Designing a nanobody against a helix-turn-helix type 11 domain-containing protein

The target is a helix-turn-helix type 11 domain-containing protein, with this sequence: MNIVDYIPVGYQNAVTRKQLCILTGLSDRKVRDLIADARRETPIINQQDSKGYYIPDTGSIIDMCALRRYVKQEEHRLKSIGWSLKAARRAAGDE

The starting nanobody, numbered sequentially rather than by an antibody scheme, is: QVQLQESGGGLVQPGGSLRLSCAASGTLESIILVGWYRQAPGKERELVASIAKNGNAIYAESVEGRFTISRDNVKNTLYLQMNSLKPEDTAMYYCRDYYGTSWGQGTQVTVSS

Here is the predicted structure of the unmutated complex.
């Protein structure tokens, strides 16, 4: 099962996780796991506006703006994790 | 590439029923996800219903319980059965596979008393 085959291109076509469960016949947990794994290779965006998941359309200015915002959010999260890890590594003797 | 052609639109009274057809030029069974979209004047195109190769279907909240999407792989045709039609269902209706890059001419549905 390749979950990307069920995730549409373009924000206007976004599908919710509930809809993906219905379309695939898979459990919510399985769909979440498959999306997480697929994100290793393909940008899958959810704008948290109840419209759900989509793959950004590279020909859409709106979608590319959303992709850039997603990248910035992920970079911020990575930096935040890095600061927490730095403190923990110091306490553990930097191992 | 599978080409899809819409038909079956028309003028109906509120509460009426209509069945739209979408004839495929290629093998409909090979399409993983296909559906119906609609666009009312001055509005963005919206998903009405989609059906996966395995037969599972989703619906827009505004049409759930009134519309039924189905596919006939022998006749190579996608259908949208529309019951209990309302004036707000008035729109140009399009069928499209998930991977399609263009829209057809569509079929007009008008619900008016």
């Amino acid at each position: 099962m390749n979950i990307v085959d069920y995730i549409p291109v373009g924000y206007q076509n976004a599908v919710t996780r509930k809809q993906l469960c219905i379309l695939t016949g898979l459990s919510d947990r399985k769909v979440r796991d498959l999306i997480a794994d697929a994100r290793r290779e393909t940008p899958i965006i959810n704008q948290q506006d109840s419209k759900g998941y989509y793959i950004p359309d590279t020909g859409s200015i709106i979608d590319m703006c959303a992709l850039r915002r997603y990248v910035k959010q992920e970079e911020h999260r990575l930096k935040s994790i890095g600061w927490s890890l730095k403190a923990a590594r110091r306490a553990a003797g930097d191992e | 590439q599978v080409q899809l052609q819409e038909s079956g639109g028309g003028l109906v009274q509120p509460g009426g029923s209509l069945r739209l057809s979408c004839a495929a030029s290629g093998t409909l069974e090979s399409i993983i996800l296909v559906g119906w979209y609609r666009q009312a004047p001055g509005k963005e195109r919206e998903l009405v219903a989609s059906i996966a190769k395995n037969g599972n279907a989703i619906y827009a909240e505004s049409v759930e319980g009134r519309f039924t999407i189905s596919r006939d792989n022998v006749k190579n045709t996608l259908y949208l059965q529309m019951n209990s039609l309302k004036p707000e269902d008035t729109a140009m209706y399009y069928c499209r596979d998930y991977y399609g890059t263009s829209w057809g001419q569509g079929t007009q549905v008008t619900v008016s008393s």

All structures and binding effects here are computational predictions, not experimental measurements.

What happens when the nanobody takes N56T/I58V/Y59R/Y98N all at once? In its CDR2 loop, Asn56 hydrogen-bonds to the backbone of target Ile22 and touches Leu23, Ile58 lies against target Gln19, Ile22 and Leu23, and Tyr59 has no regular partner. In CDR3, Tyr98 rests on target Pro8. Predicted binding is reduced, so the starting design remains the incumbent, the best so far. The candidate cannot be placed reliably on the target, and no single mutation can be blamed.

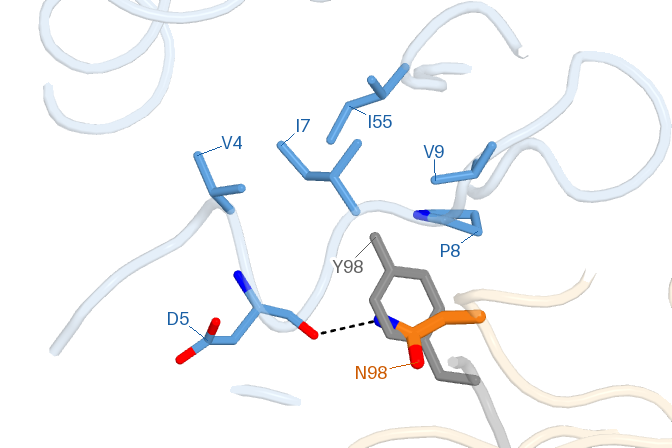
Y98N is shown near target Ile7, Pro8 and Val9, with the old side chain gray, the new one orange and the target's residues blue. Throughout, dashed lines are the polar contacts of just the one model drawn; a bond that most other predictions lack is treated as absent in the text.

Does Y99L matter, given that Tyr99 in CDR3 hydrogen-bonds to both the backbone and the side chain of target Asp5? The mutation is predicted to be tolerated, but it brings no gain and is not kept. Leucine finds no lasting contact, which suggests that these hydrogen bonds contribute little in the starting design.

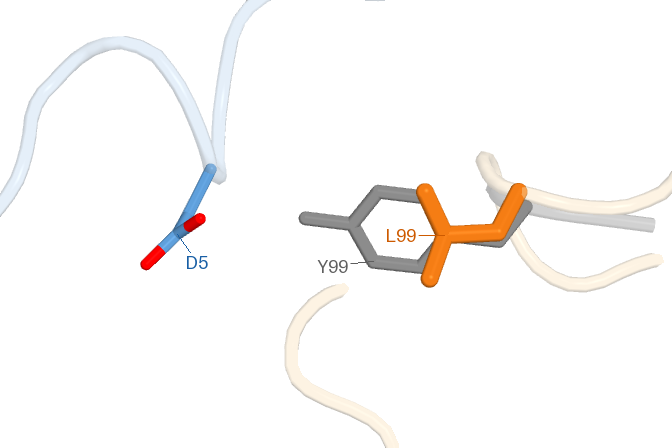
Y99L is shown beside target Asp5.

What does I32K do in CDR1, where Ile32 leans against target Asp5 and Tyr6? Predicted binding is essentially unchanged, and the incumbent stays. Lysine still touches Asp5 and forms a salt bridge with it, but loses Tyr6. The charge pair may simply offset the lost packing.

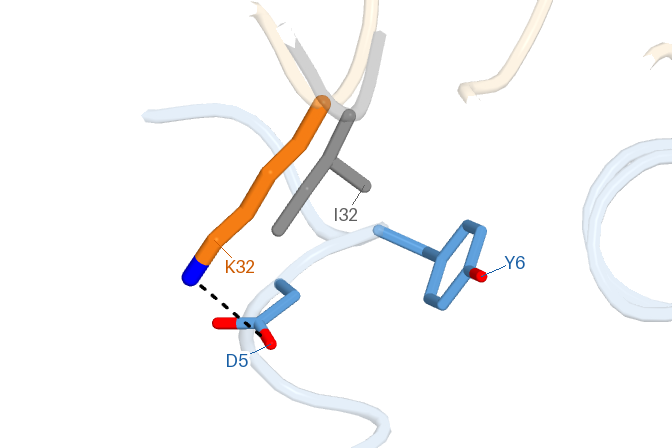
I32K is shown with target Asp5 and Tyr6.

How does N56M fare, replacing the binder asparagine that bonds to the backbone of target Ile22 and contacts Leu23? It scores below the incumbent and is dropped. No dependable bound arrangement emerges, so the reason is an inference: methionine is longer and lacks the amide that donates the hydrogen bond.

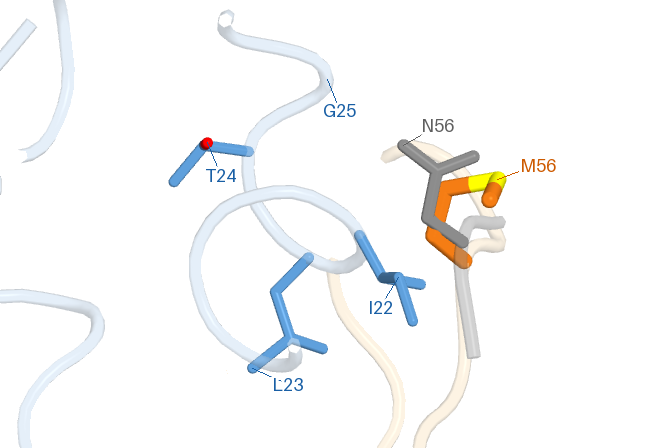
N56M is shown against target Ile22, Leu23, Thr24 and Gly25.

And what of I58M, at the binder isoleucine that sits against target Gln19, Ile22 and Leu23? This mutation is predicted to weaken binding, and Ile58 stays. The new contacts are too uncertain to read. Both side chains are hydrophobic, so the patch may prefer branched isoleucine to a longer, more flexible chain.

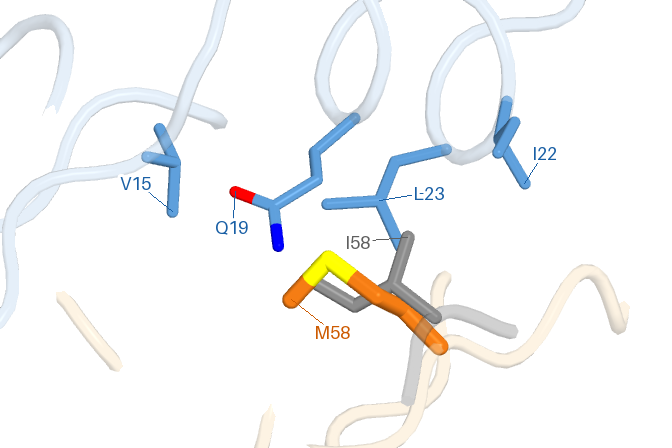
I58M is shown with target Val15, Gln19, Ile22 and Leu23.

What if N56T alone puts a small polar residue where the binder's Asn56 meets target Leu23 and the Ile22 backbone? Predicted binding is reduced, and the candidate is set aside. Its position on the target is unresolved. Threonine can donate a hydrogen bond, but its shorter, branched side chain may not reach the same partner.

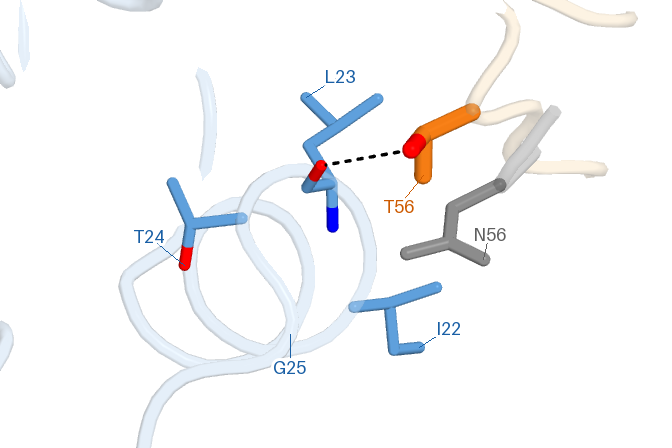
N56T is shown near target Ile22, Leu23, Thr24 and Gly25.

What follows from L33V, which shortens the CDR1 leucine that touches target Leu23? Predicted binding is greatly improved, and this candidate becomes the incumbent. Val33 lies against target Tyr6, and the binder's Tyr98 now reaches that ring too. The smaller side chain probably lets CDR1 and CDR3 settle more closely around Tyr6, so removing a carbon can add contact elsewhere.

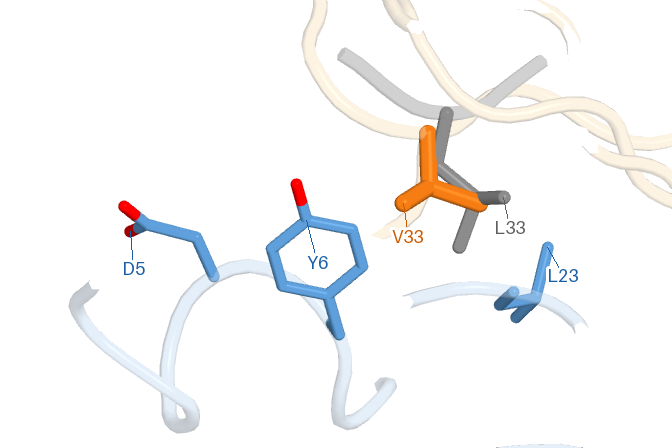
L33V is shown with target Asp5, Tyr6 and Leu23.

With Val33 in place, does I32M make a difference where the binder's Ile32 meets target Asp5 and Tyr6? The candidate scores about level with the incumbent and is not adopted. Methionine keeps both contacts, suggesting that this position is undemanding about side-chain shape.

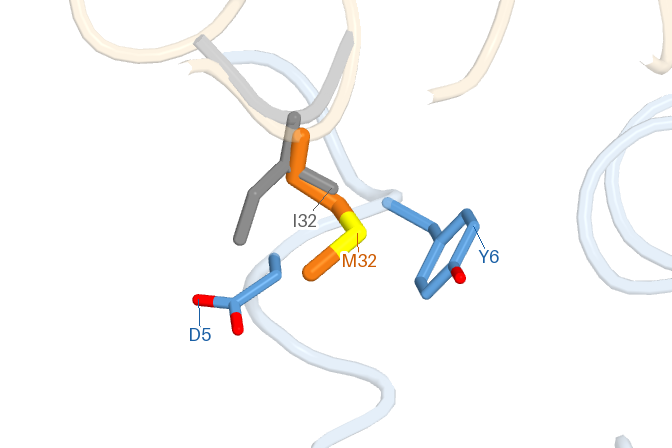
I32M is shown beside target Asp5 and Tyr6.

What about Y59N, at a CDR2 tyrosine that only grazes target Gln19? It is predicted to strengthen binding and joins Val33 in the incumbent. The backbone of Asn59 hydrogen-bonds to Gln19. In the binder's framework, the backbones of Arg45 and Leu47 gain hydrogen bonds to target Gln12 and Asn13, respectively, and Leu47 also meets target Pro8. Since none of this uses the new side chain, losing the bulky ring may allow the nanobody to sit differently.

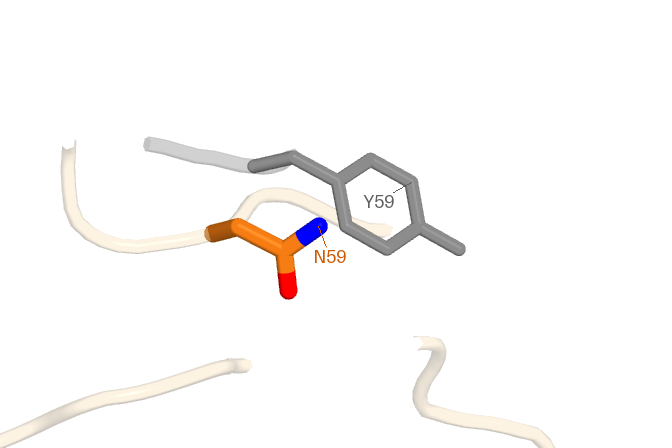
Y59N is shown with no target residue near enough to be drawn.

How does Y99R fare, now that the binder's Tyr99 bonds to the backbones of target Val4 and Ile7 and contacts Val4, Asp5, Val9 and Ile55? Predicted binding is about unchanged, so tyrosine stays. Arginine trades those contacts for a salt bridge with Asp5. The binder's Tyr37 meets target Asn13, while its Asn56 and Tyr98 gain hydrogen bonds to the backbones of target Leu23 and Val9, respectively. The recent Arg45 and Leu47 contacts disappear, however, and gains and losses seem to cancel.

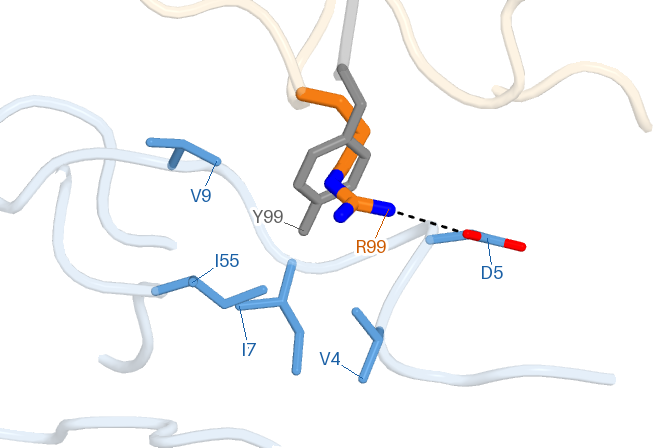
Y99R is shown among target Val4, Asp5, Ile7, Val9 and Ile55.

Does I32V change anything by trimming the binder side chain next to target Asp5 and Tyr6? It is predicted to be tolerated, without displacing the incumbent. Valine reaches both residues, so isoleucine's extra carbon appears dispensable.

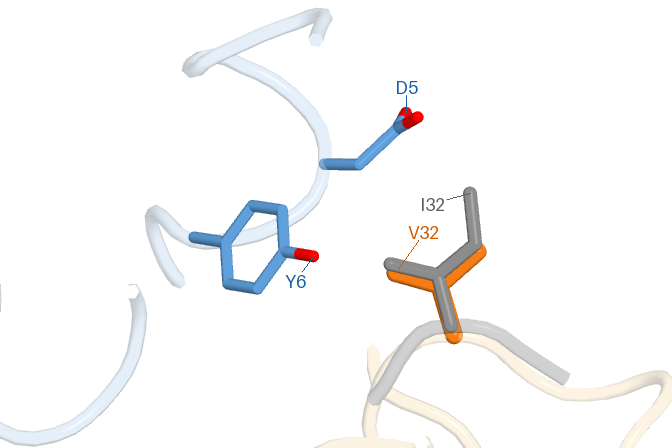
I32V is shown with target Asp5 and Tyr6.

What comes of changing CDR1 and CDR3 together with I32K/V33L/Y98Q/Y99H? Beforehand, Ile32 touches target Asp5 and Tyr6, Val33 spans target Tyr6 and Leu23, and Tyr98 covers target Tyr6, Ile7 and Pro8. Tyr99 bonds to the target backbone at Val4 and Ile7 and packs among neighbouring residues. The combination is predicted to be severely damaging and is discarded.

Lys32 forms a salt bridge with Asp5 but leaves Tyr6, while Leu33 keeps both partners. Gln98 has only a backbone hydrogen bond with target Val9, and His99 retains the hydrogen bonds but packs only against Asp5. The binder's Tyr37 gains target Asn13, and its Arg45 and Leu47 contacts vanish. Losing the Tyr98 ring and undoing L33V are plausible causes, though this candidate separates neither from the rest.

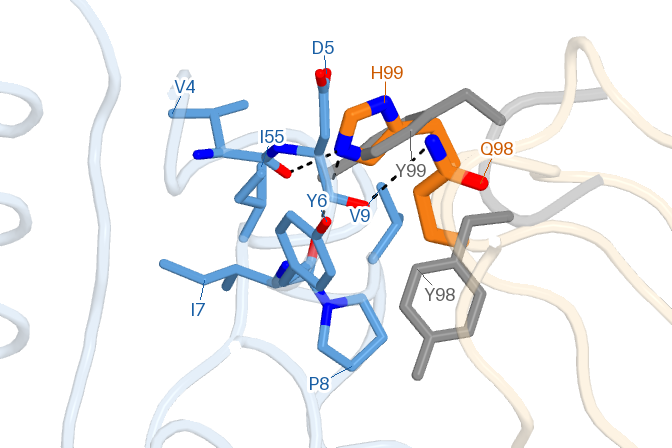
Y98Q/Y99H is shown along target Val4 through Val9, with Ile55 nearby.

How does N56T behave in the present incumbent, whose Asn56 still bonds to the backbone of target Ile22 and touches Leu23? It scores far below the incumbent, and asparagine is retained. Threonine contacts both residues, but its hydrogen bond goes to the Leu23 backbone instead. Together with the earlier threonine and methionine results, this suggests that asparagine's shape and its bond to Ile22 are hard to replace.

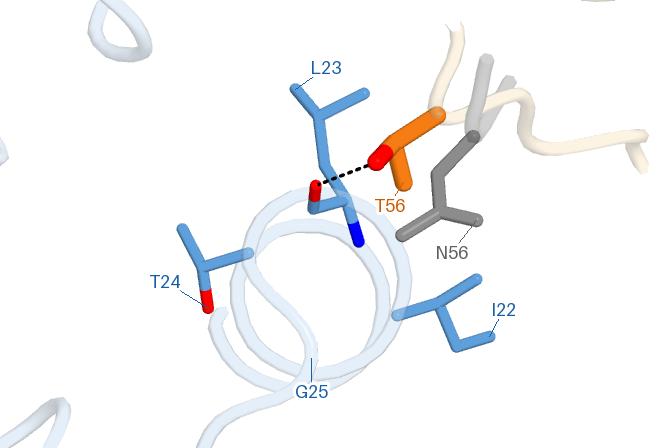
N56T is shown beside target Ile22, Leu23, Thr24 and Gly25.

What does V33P do where the binder's valine bridges target Tyr6 and Leu23? Predicted binding is sharply reduced, so Val33 stays. Proline touches target Asp5 and Tyr6 but not Leu23, and the binder's neighbouring Ile32 loses both of its contacts. Proline restricts the backbone and lacks an amide hydrogen, so it may distort CDR1 despite being close to valine in size.

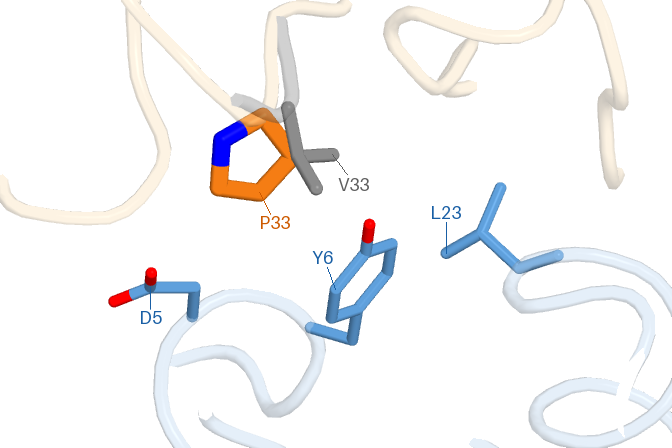
V33P is shown with target Asp5, Tyr6 and Leu23.

What is the effect of I32V/V34I/Y99R/G100S? The binder's Ile32 touches target Asp5 and Tyr6, and its Tyr99 engages target Val4, Asp5, Ile7, Val9 and Ile55. Val34 in CDR1 and Gly100 in CDR3 have no consistent partners. The set is predicted to be advantageous, and all four mutations enter the incumbent.

Val32 keeps its contacts, Arg99 forms a salt bridge with Asp5, Ile34 stays off the target, and Ser100 just brushes Val9. The binder's Asn56 adds a bond to the backbone of target Leu23, and its Arg96 bonds to the Val9 backbone and rests against target Asn13. The Arg45 and Leu47 contacts are lost. Since I32V and Y99R are each neutral alone, the gain may come from V34I, G100S or the combination, perhaps by repositioning CDR3.

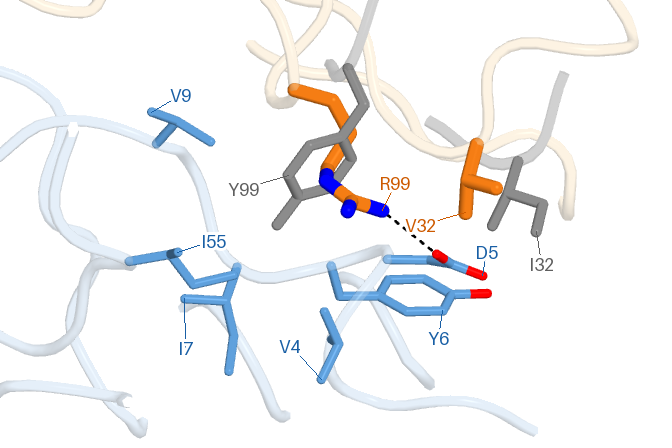
I32V/Y99R is shown with target Val4, Asp5, Tyr6, Ile7, Val9 and Ile55.

Does E29A matter, removing a charge from a CDR1 glutamate that has no persistent target contact? Predicted binding is effectively unchanged, and the mutation is not kept. Alanine finds no partner either, as expected for a position outside the interface.

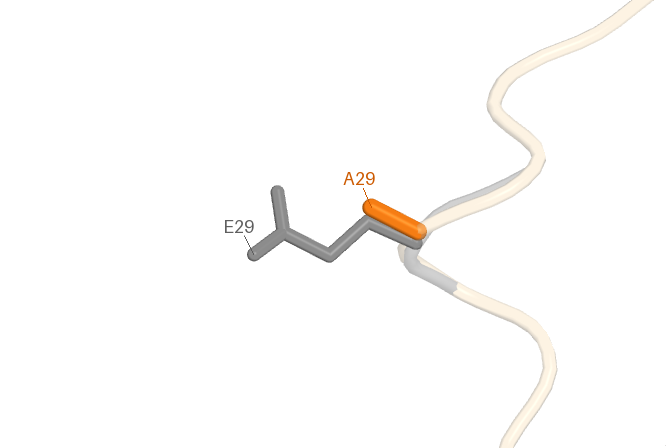
E29A is shown with no target residue close enough to appear.

The best design overall carries I32V/L33V/V34I/Y59N/Y99R/G100S and scores far above the start, with a confidently predicted interface. Its sequence is: QVQLQESGGGLVQPGGSLRLSCAASGTLESIVVIGWYRQAPGKERELVASIAKNGNAINAESVEGRFTISRDNVKNTLYLQMNSLKPEDTAMYYCRDYRSTSWGQGTQVTVSS

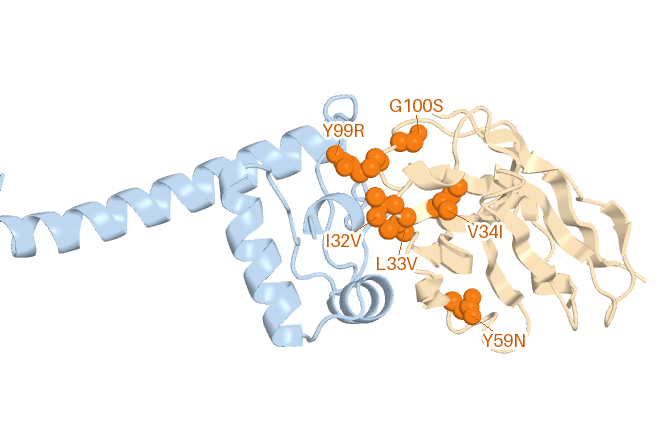
The whole final complex is shown with the target pale blue, the binder pale orange and the side chains that differ from the start as orange spheres.

The predictions favor a binder that covers target Tyr6 and Leu23 with closely fitting side chains and hydrogen-bonds to the target backbone nearby. Binder position 33 does best with valine, which meets both residues alongside Ala52. In CDR2, the favored residues are asparagine at 56, bonding to the backbones of target Ile22 and Leu23, and branched isoleucine at 58, while the unvaried Asn54 adds a bond to the Leu23 backbone. Asparagine is preferred to tyrosine at 59. In CDR3, aromatic Tyr98 spreads over target Tyr6, Pro8, Val15 and Leu23 and looks worth keeping, although it is never mutated alone. Arg96 extends the interface to target Val9 and Asn13, and Thr101 to target Asp57.

The predictions allow more freedom near target Asp5, where binder position 32 accepts isoleucine, valine, methionine or lysine, and position 99 accepts tyrosine, leucine or arginine in the designs tried. A salt bridge to Asp5 brings no predicted gain by itself. The choices they disfavor are proline or a return to leucine at 33, threonine or methionine at 56, and methionine at 58.